A leucine lies on the surface of a strand, with valines on one side and glutamates on the other, at the heart of this site on a bacterial lipoyl-binding domain-containing protein. The binder was an antibody Fv. All structures and binding effects described here were computed, and none was measured.

Target sequence: MRHPITYEQTGGEGGDAAVAEWLVKVGDEVSQGQAVVEVDVDKVITEIAAPETGLLVQIDIEVDEPVLPGQVLGYIESEN

Starting design: VH: EVQLVESGGGLVQPGGSLRLSCAASGFDSPIREYHWVRQAPGKGLEWVASIWVRFGMTYYADSVKGRFTISADTSKNTAYLQMNSLRAEDTAVYYCARPNPEEGSPRNFLYWGQGTLVTVSS VL: DIQMTQSPSSLSASVGDRVTITCRASQSIGNSAAWYQQKPGKAPKLLIYSRRNLQSGVPSRFSGSRSGTDFTLTISSLQPEDFATYYCQQDHSFVYTFGQGTKVEIK

Modelled complex:
Amino acid sequence: MRHPITYEQTGGEGGDAAVAEWLVKVGDEVSQGQAVVEVDVDKVITEIAAPETGLLVQIDIEVDEPVLPGQVLGYIESEN
Amino acid sequence: EVQLVESGGGLVQPGGSLRLSCAASGFDSPIREYHWVRQAPGKGLEWVASIWVRFGMTYYADSVKGRFTISADTSKNTAYLQMNSLRAEDTAVYYCARPNPEEGSPRNFLYWGQGTLVTVSS
Amino acid sequence: DIQMTQSPSSLSASVGDRVTITCRASQSIGNSAAWYQQKPGKAPKLLIYSRRNLQSGVPSRFSGSRSGTDFTLTISSLQPEDFATYYCQQDHSFVYTFGQGTKVEIK
């Protein structure tokens, strides 16, 4: 079952956002709640956590690419 | 000494079956993932299948999906590739491979076996 | 599936030459490209990962770079042991794909 890793801009309005760093790679095992990607929102780094335990299978937004609110950054696949 | 050793290759007729093994040794921790990559004579590399043992997840190239099954026996540190309905285009050297198991390391294939030859011909 | 189109398919070069091999991804893969070296009868050897990082033990004459979806392997001064076939690989998503290979031959 694939679970999207989603950028949610809930802490404020109006900053430019971009992926600053992926902390994990495709093929890495991740745990629910583990930080997997950092997004730079108007020079402030926000960590985004894995929504489920599983395997990172896809990255959709690469480092330095812009991110819009609600946009899917990548996918985790779980057996559960 | 870390090693991956493939076995089980041989000559088989079209429509036949073979089971390949990849025995892993010398690694400090349980093997979490195995990959099969094949290379037809005089041709390039083709990824075939992968297994993540902890989650029981398997992935296949479209060219083998439905015909090949990857599995693992963690008690033996061994992966298997069951190949059914073999075709001439499956003729290749089959490599077992895996990434560096260290945390934070790249997931590219650092460790490779010597390969085992599968020949499918009538 | 992400396709990796590698060029040239072969080249001839002399010891000391600068050699450049290119791989183009069919879509954005960020920095998720690797390079392998393979000699006849041997398994591939990882050279470069994440577009430019040298694997431990790989000489500094090897370098990698990216421009958009174009990835380049450069050997700054070719040595006798560098005559081999080179493959790029994408590891951006599953269904890993390799380029078709570039054979580097002695001139």

Numbering is sequential along each chain. H: and L: mark the binder's heavy and light chains, and residues without a prefix are the target's.

That leucine, Leu55, was initially surrounded by H:Trp52, H:Met57, H:Tyr59 and L:Phe94. Nearby, H:Arg54 formed a salt bridge with Glu29 and H:Arg107 with Asp28, while L:His92 reached Ile59 and Glu62. Each trial was built on, and compared with, the best design so far, which I call the working design.

The first trial changed H: glycine 104 to glutamine and L: histidine 92 to arginine. Here the mutations lowered predicted binding. L:His92 had hydrogen-bonded to Glu62 and the Ile59 backbone, while H:Gly104 only grazed Lys25. Arginine might seem a natural partner for glutamate, but its length may have been awkward there. The variant could not be placed reliably on the target, and the starting design stayed.

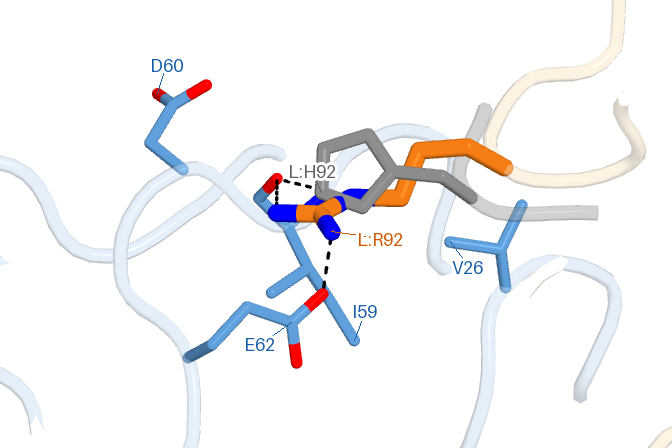
L: histidine 92 to arginine near Ile59 and Glu62, with the old side chain gray, the new one orange and target residues blue. The close-ups each come from a single predicted structure, whose polar contacts are dashed; the text counts only contacts that most of the models share.

Next, H: methionine 57 to isoleucine and H: proline 106 to lysine together disfavored binding in the model. H:Met57 had lain against Leu55, Glu77 and Ser78, and isoleucine, branched close to the backbone, may have fitted less easily. The other mutation put a positive charge where the loop brushed Lys25. With no dependable pose, both explanations remained guesses.

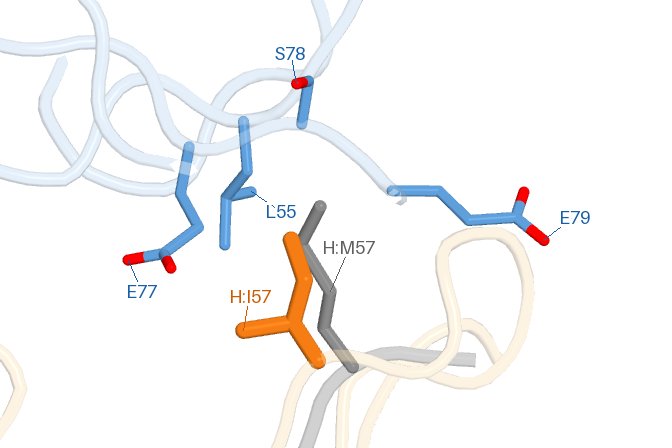
H: methionine 57 to isoleucine beside Leu55, Glu77 and Ser78.

The third trial combined H: glycine 56 to arginine, H: glycine 104 to proline and L: serine 93 to threonine. This was predicted to leave the binder better able to bind. Neither H:Arg56 nor H:Pro104 held a steady contact, and L:Thr93 merely brushed Val26. Elsewhere, H:Phe55 reached Leu55, H:Arg107 hydrogen-bonded to the Gly27 backbone, and L:Asp91 paired with Lys25, although H:Met57 left Ser78 and H:Tyr59 lost its hydrogen bond to Glu77. Replacing flexible glycines perhaps helped position the loops. This became the working design.

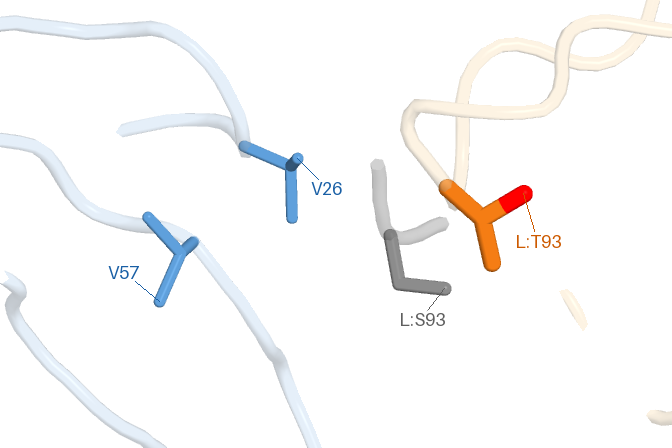
L: serine 93 to threonine near Val26 and Val57.

A variant with H: arginine 107 to tryptophan and L: glycine 30 to valine was predicted to bind worse. H:Arg107, in CDR-H3, had lain along Lys25, Gly27 and Asp28, and L:Gly30 had just reached Glu62. Tryptophan gave up the salt bridge and added a broad, rigid ring, which may have been hard to accommodate. No convincing pose emerged.

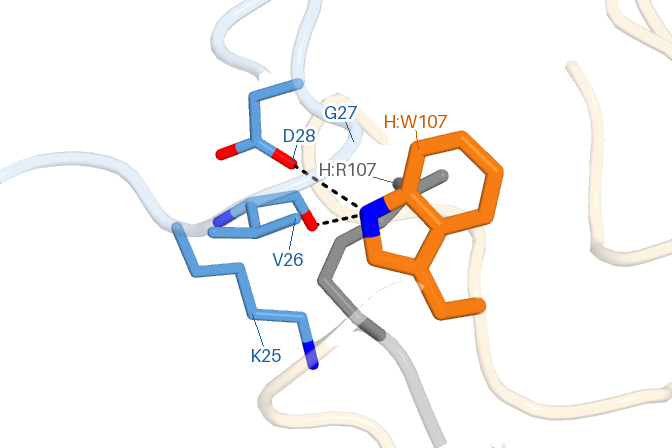
H: arginine 107 to tryptophan beside Lys25, Gly27 and Asp28.

Then came H: tryptophan 52 to arginine, H: arginine 107 to asparagine and L: glycine 30 to glutamate. Here computed binding fell. H:Trp52 had covered Gly27 and Leu55 and hydrogen-bonded to the Gly27 backbone, so arginine brought charge to a largely nonpolar spot. Asparagine could not keep the salt bridge to Asp28, and the new glutamate risked repelling Glu62. The pose was too uncertain to separate these possibilities.

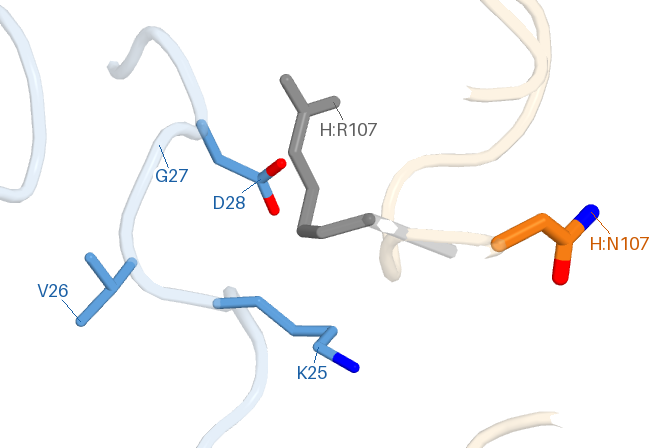
H: arginine 107 to asparagine near Gly27 and Asp28, with the variant laid onto the earlier pose.

In the sixth trial, H: arginine 107 to tryptophan and L: histidine 92 to isoleucine strongly disfavored predicted binding. Isoleucine could not reproduce the histidine's hydrogen bond to Glu62, and the bulky tryptophan again replaced the partner of Asp28. The complex was poorly defined, and neither mutation had been tested alone.

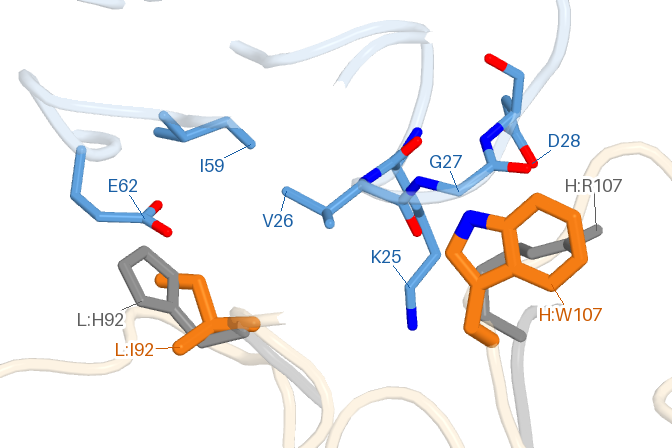
H: arginine 107 to tryptophan and L: histidine 92 to isoleucine near Asp28, Ile59 and Glu62, laid onto the earlier pose.

Changing H: serine 105 to aspartate, L: isoleucine 29 to glycine and L: aspartate 91 to asparagine was expected to leave the binder far less able to bind. The first placed a negative charge near Asp28, the second possibly loosened CDR-L1, which skirted Glu62, and the third removed the charge that paired with Lys25. No trustworthy pose was found.

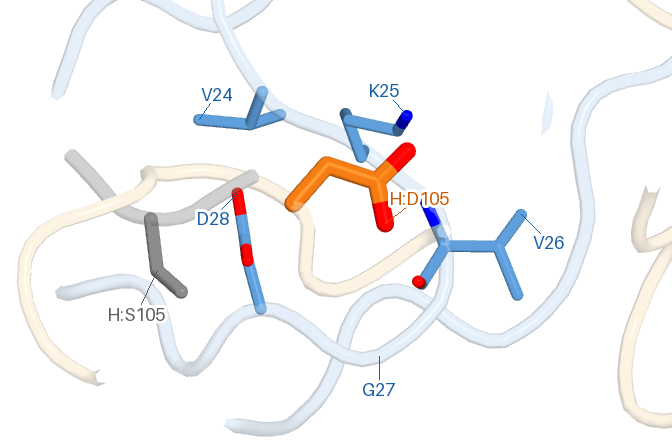
H: serine 105 to aspartate near Lys25 and Asp28, laid onto the earlier pose.

The variant carrying H: tyrosine 59 to glutamate, H: asparagine 108 to isoleucine and L: glycine 30 to leucine bound worse in the model. The original residues had only grazed Val57, Lys25 and Glu62, respectively, and the variant's placement was uncertain, so the contacts did not explain the result.

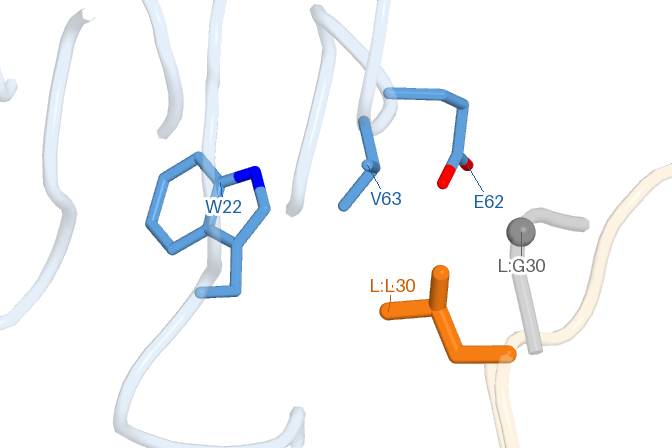
L: glycine 30 to leucine near Trp22, Glu62 and Val63.

The ninth trial took H: phenylalanine 55 to tyrosine and H: arginine 107 to isoleucine. Here the mutations raised predicted binding. H:Tyr55 kept the ring against Gly54, Leu55 and Glu79, extended to Glu77 and Ser78, and hydrogen-bonded to Glu29, as befits a ring with a hydroxyl at an acidic border. H:Ile107 made no lasting contact, but the backbone of its loop engaged, H:Pro104 hydrogen-bonding to the Glu29 backbone and H:Pro106 to Lys25. Meanwhile H:Trp52 let go of Gly27, and H:Met57 of Leu55. The salt bridge to Asp28 thus appeared dispensable, at least in this combination, and both mutations entered the working design.

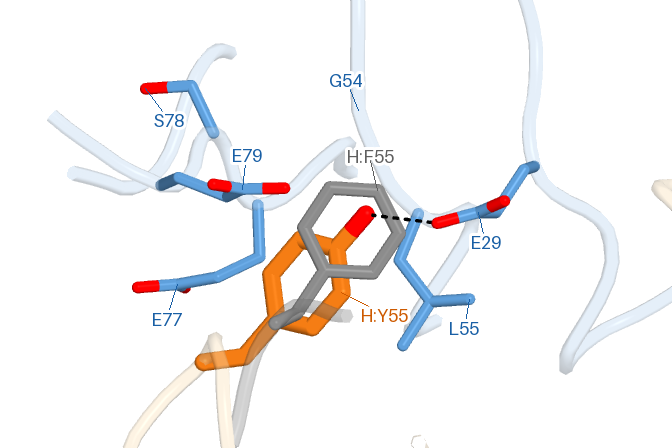
H: phenylalanine 55 to tyrosine among Glu29, Leu55, Glu77 and Glu79.

Together, H: tryptophan 52 to phenylalanine, L: histidine 92 to tyrosine and L: phenylalanine 94 to leucine heavily disfavored binding in the calculation. H:Trp52 had rested on Leu55, L:His92 had hydrogen-bonded to Glu62, and L:Phe94, in CDR-L3, had spanned Val26, Gly27, Leu55 and Val57. Shrinking both residues over Leu55 may have left that patch poorly covered, though there was no reliable pose to check.

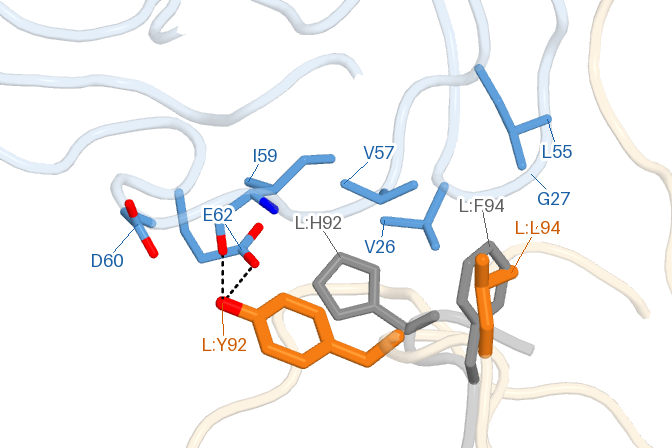
L: phenylalanine 94 to leucine and L: histidine 92 to tyrosine near Val26, Leu55, Ile59 and Glu62.

The next variant, H: arginine 32 to lysine, H: tyrosine 55 to threonine and L: phenylalanine 94 to isoleucine, was predicted to be much less able to bind. The binder shifted on the target. H:Lys32 did not maintain the arginine's salt bridge to Glu29, H:Thr55 only skimmed Glu29 and Glu79, and L:Ile94 retained just Val26. H:Arg54 also lost Glu79. Renewed contacts from H:Trp52 to Gly27 and H:Met57 to Leu55 apparently could not compensate.

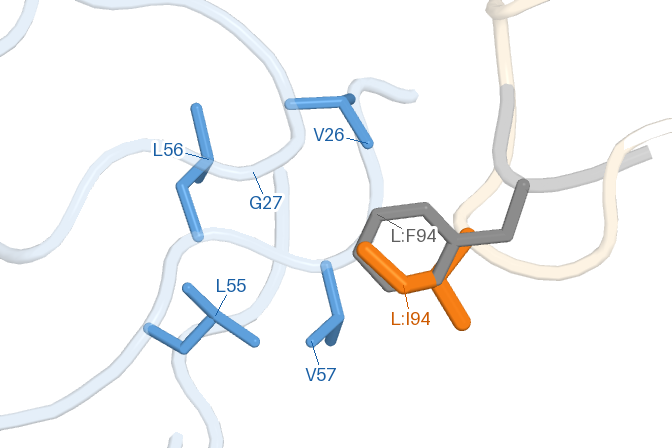
L: phenylalanine 94 to isoleucine over Val26, Gly27, Leu55 and Val57.

With L: threonine 93 to serine and L: phenylalanine 94 to isoleucine, the modelled binder bound far worse. The pose moved again, and this time L:Ile94 held Leu55 and Val57 but missed Val26 and Gly27, while H:Arg32 parted from Glu29. L:Ser93, like the threonine, made only glancing contact. I inferred that isoleucine could cover either side of the patch, whereas the flat ring bridged the whole of it.

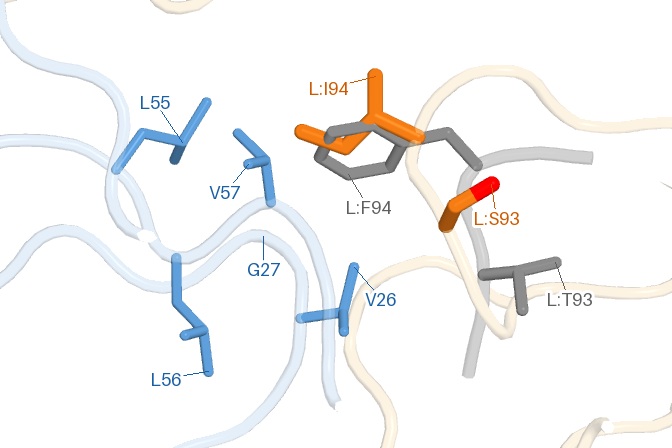
L: phenylalanine 94 to isoleucine and L: threonine 93 to serine near Val26, Leu55 and Val57.

Trial thirteen changed H: arginine 54 to histidine and H: methionine 57 to tryptophan. Here predicted binding dropped sharply. H:Arg54 had formed salt bridges with Glu29 and Glu79, a job for which histidine is short and usually uncharged. Tryptophan may also have crowded the space by Val57 and Glu77 that methionine had occupied. The variant found no well-defined position.

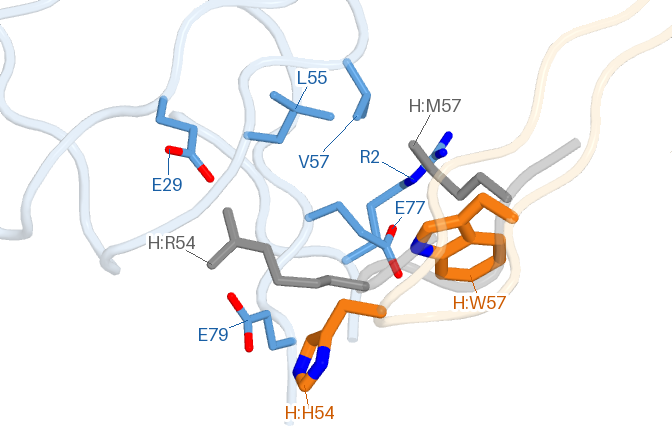
H: methionine 57 to tryptophan and H: arginine 54 to histidine near Glu29, Val57, Glu77 and Glu79, laid onto the earlier pose.

Introducing H: serine 105 to tyrosine and L: serine 50 to tyrosine had a roughly neutral influence on predicted binding. H:Tyr105 traded the serine's hydrogen bond to Asp28 for contact with Val24. L:Tyr50, where serine had brushed Lys25, hydrogen-bonded to Glu21 and the Trp22 backbone. However, H:Arg32 no longer lay against Glu29, and H:Pro104 lost its backbone hydrogen bond there. Gains and losses seemed to cancel, and the working design was unchanged.

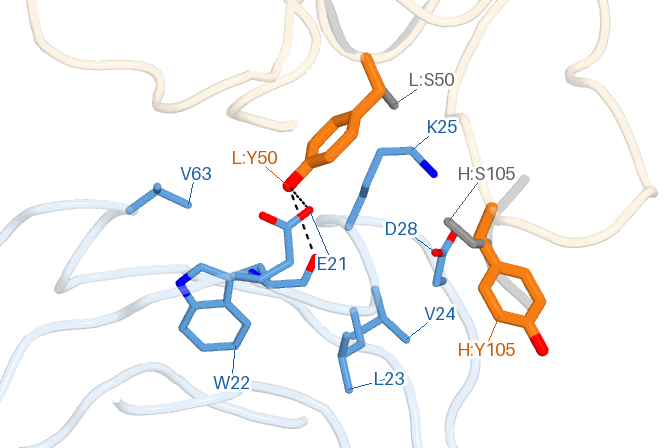
H: serine 105 to tyrosine and L: serine 50 to tyrosine near Glu21, Trp22, Val24 and Asp28, with the old binder laid onto the new pose.

The pairing of H: tyrosine 55 to asparagine with L: phenylalanine 94 to proline was expected to leave the binder far less able to bind. It removed the rings on either side of Leu55. Asparagine could hydrogen-bond but offered little surface, and proline probably lacked the reach to span Val26 to Val57. No credible pose resulted.

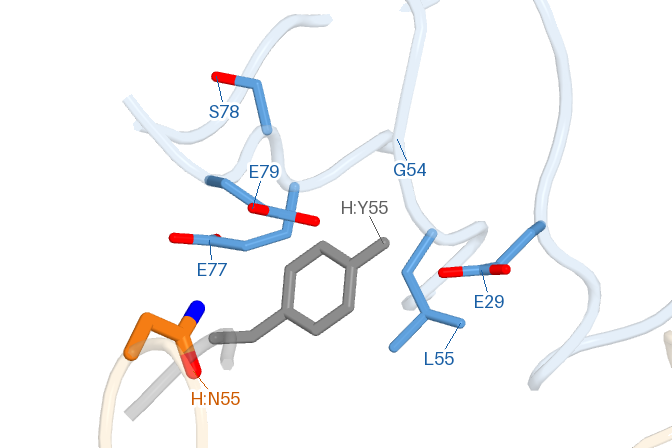
H: tyrosine 55 to asparagine near Glu29, Leu55 and Glu79, laid onto the earlier pose.

The variant with H: tyrosine 59 to tryptophan and L: aspartate 91 to tyrosine was computed to bind much worse. By then the original residues only brushed Arg2 and Val26, respectively, so lost contacts could hardly explain it. The larger rings perhaps disturbed neighboring binder residues, but the pose was too uncertain to tell.

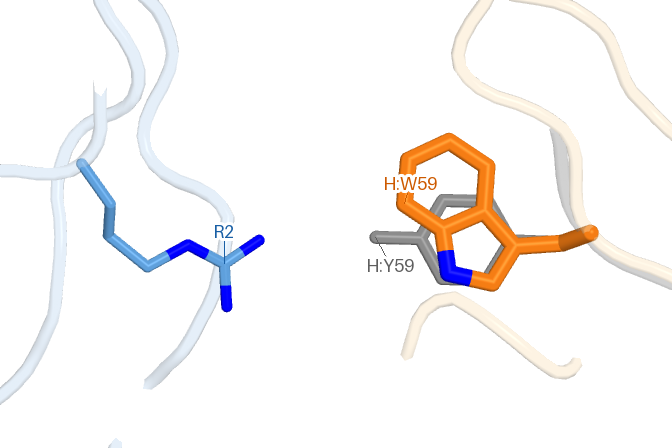
H: tyrosine 59 to tryptophan near Arg2, laid onto the earlier pose.

Trial seventeen changed H: methionine 57 to leucine and L: histidine 92 to tyrosine. Here predicted binding rose. H:Leu57 kept Glu77 but gave up Val57, and L:Tyr92 exchanged the hydrogen bond to Glu62 for nonpolar contact with Ile59. A ring against isoleucine is reasonable chemistry, though the contacts did not clearly account for the gain. Both mutations joined the working design, suggesting that the tenth trial's loss had come from the mutations accompanying this tyrosine.

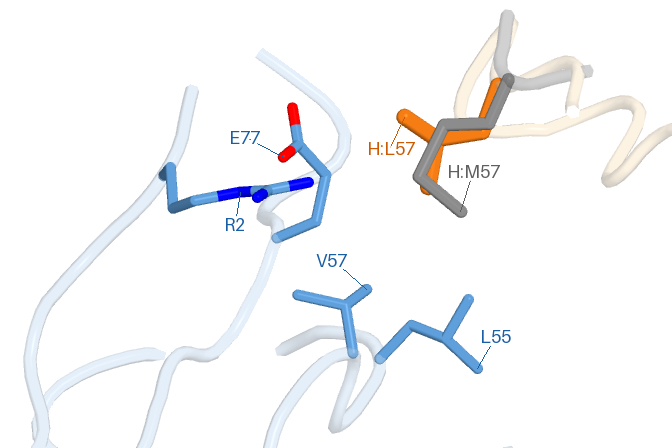
H: methionine 57 to leucine near Leu55, Val57 and Glu77.

Making H: serine 105 to tyrosine together with L: phenylalanine 94 to asparagine strongly disfavored predicted binding and gave no secure pose. The tyrosine replaced the serine that hydrogen-bonded to Asp28, but had been tolerated in trial fourteen. Suspicion therefore fell on asparagine, small and polar, facing the nonpolar Val26, Leu55 and Val57.

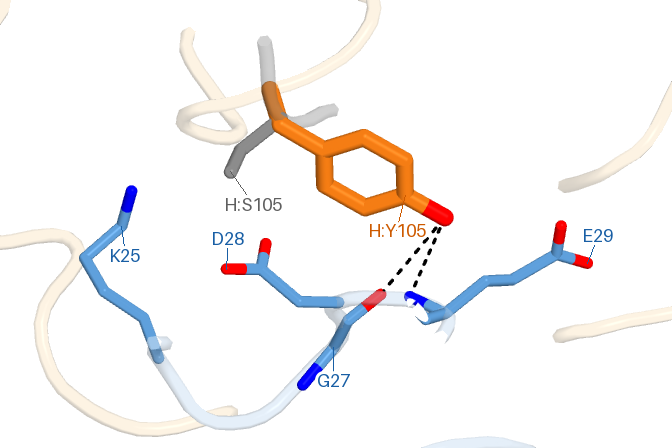
H: serine 105 to tyrosine near Lys25, Asp28 and Glu29.

The best design overall came from trial seventeen, carrying H:Tyr55, H:Arg56, H:Leu57, H:Pro104, H:Ile107, L:Tyr92 and L:Thr93. It was predicted to bind far better than the start, with moderate confidence in the modelled interface.

Final design: VH: EVQLVESGGGLVQPGGSLRLSCAASGFDSPIREYHWVRQAPGKGLEWVASIWVRYRLTYYADSVKGRFTISADTSKNTAYLQMNSLRAEDTAVYYCARPNPEEPSPINFLYWGQGTLVTVSS VL: DIQMTQSPSSLSASVGDRVTITCRASQSIGNSAAWYQQKPGKAPKLLIYSRRNLQSGVPSRFSGSRSGTDFTLTISSLQPEDFATYYCQQDYTFVYTFGQGTKVEIK

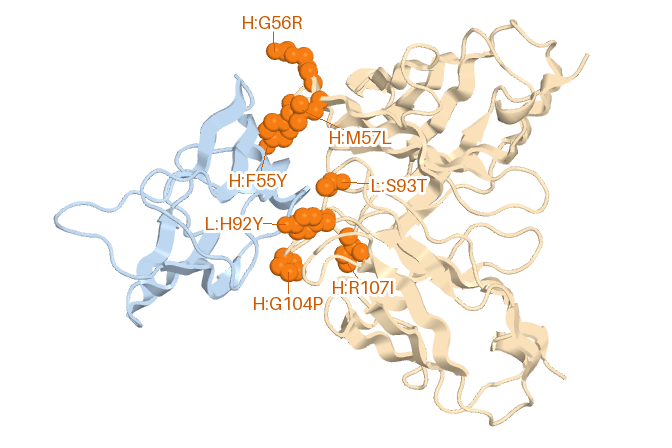
The whole final complex, with the target pale blue, the binder pale orange and side chains that differ from the start as orange spheres.

For this target, the predictions favored aromatic rings around Leu55. L:Phe94 spanned Val26, Gly27, Leu55 and Val57, H:Trp52 rested on Leu55, and H:Tyr55 covered the Glu77 side while hydrogen-bonding to Glu29. At the acidic border they favored arginines, H:Arg32 for Glu29 and H:Arg54 for Glu29 and Glu79. CDR-H3 fared well with a serine at H:105 for Asp28 and a backbone hydrogen bond to Lys25, without needing arginine at H:107. Leucine at H:57 and tyrosine at L:92 were favored together, against Glu77 and Ile59.

Mutations always came in groups, so the cautions are inferences. The most consistent was against replacing L:Phe94 with a smaller, nonaromatic residue. The predictions also discouraged shrinking H:Trp52 or H:Tyr55, trading away the arginines facing Glu29, adding negative charge near the target's acidic residues, and placing tryptophan at H:57, H:59 or H:107.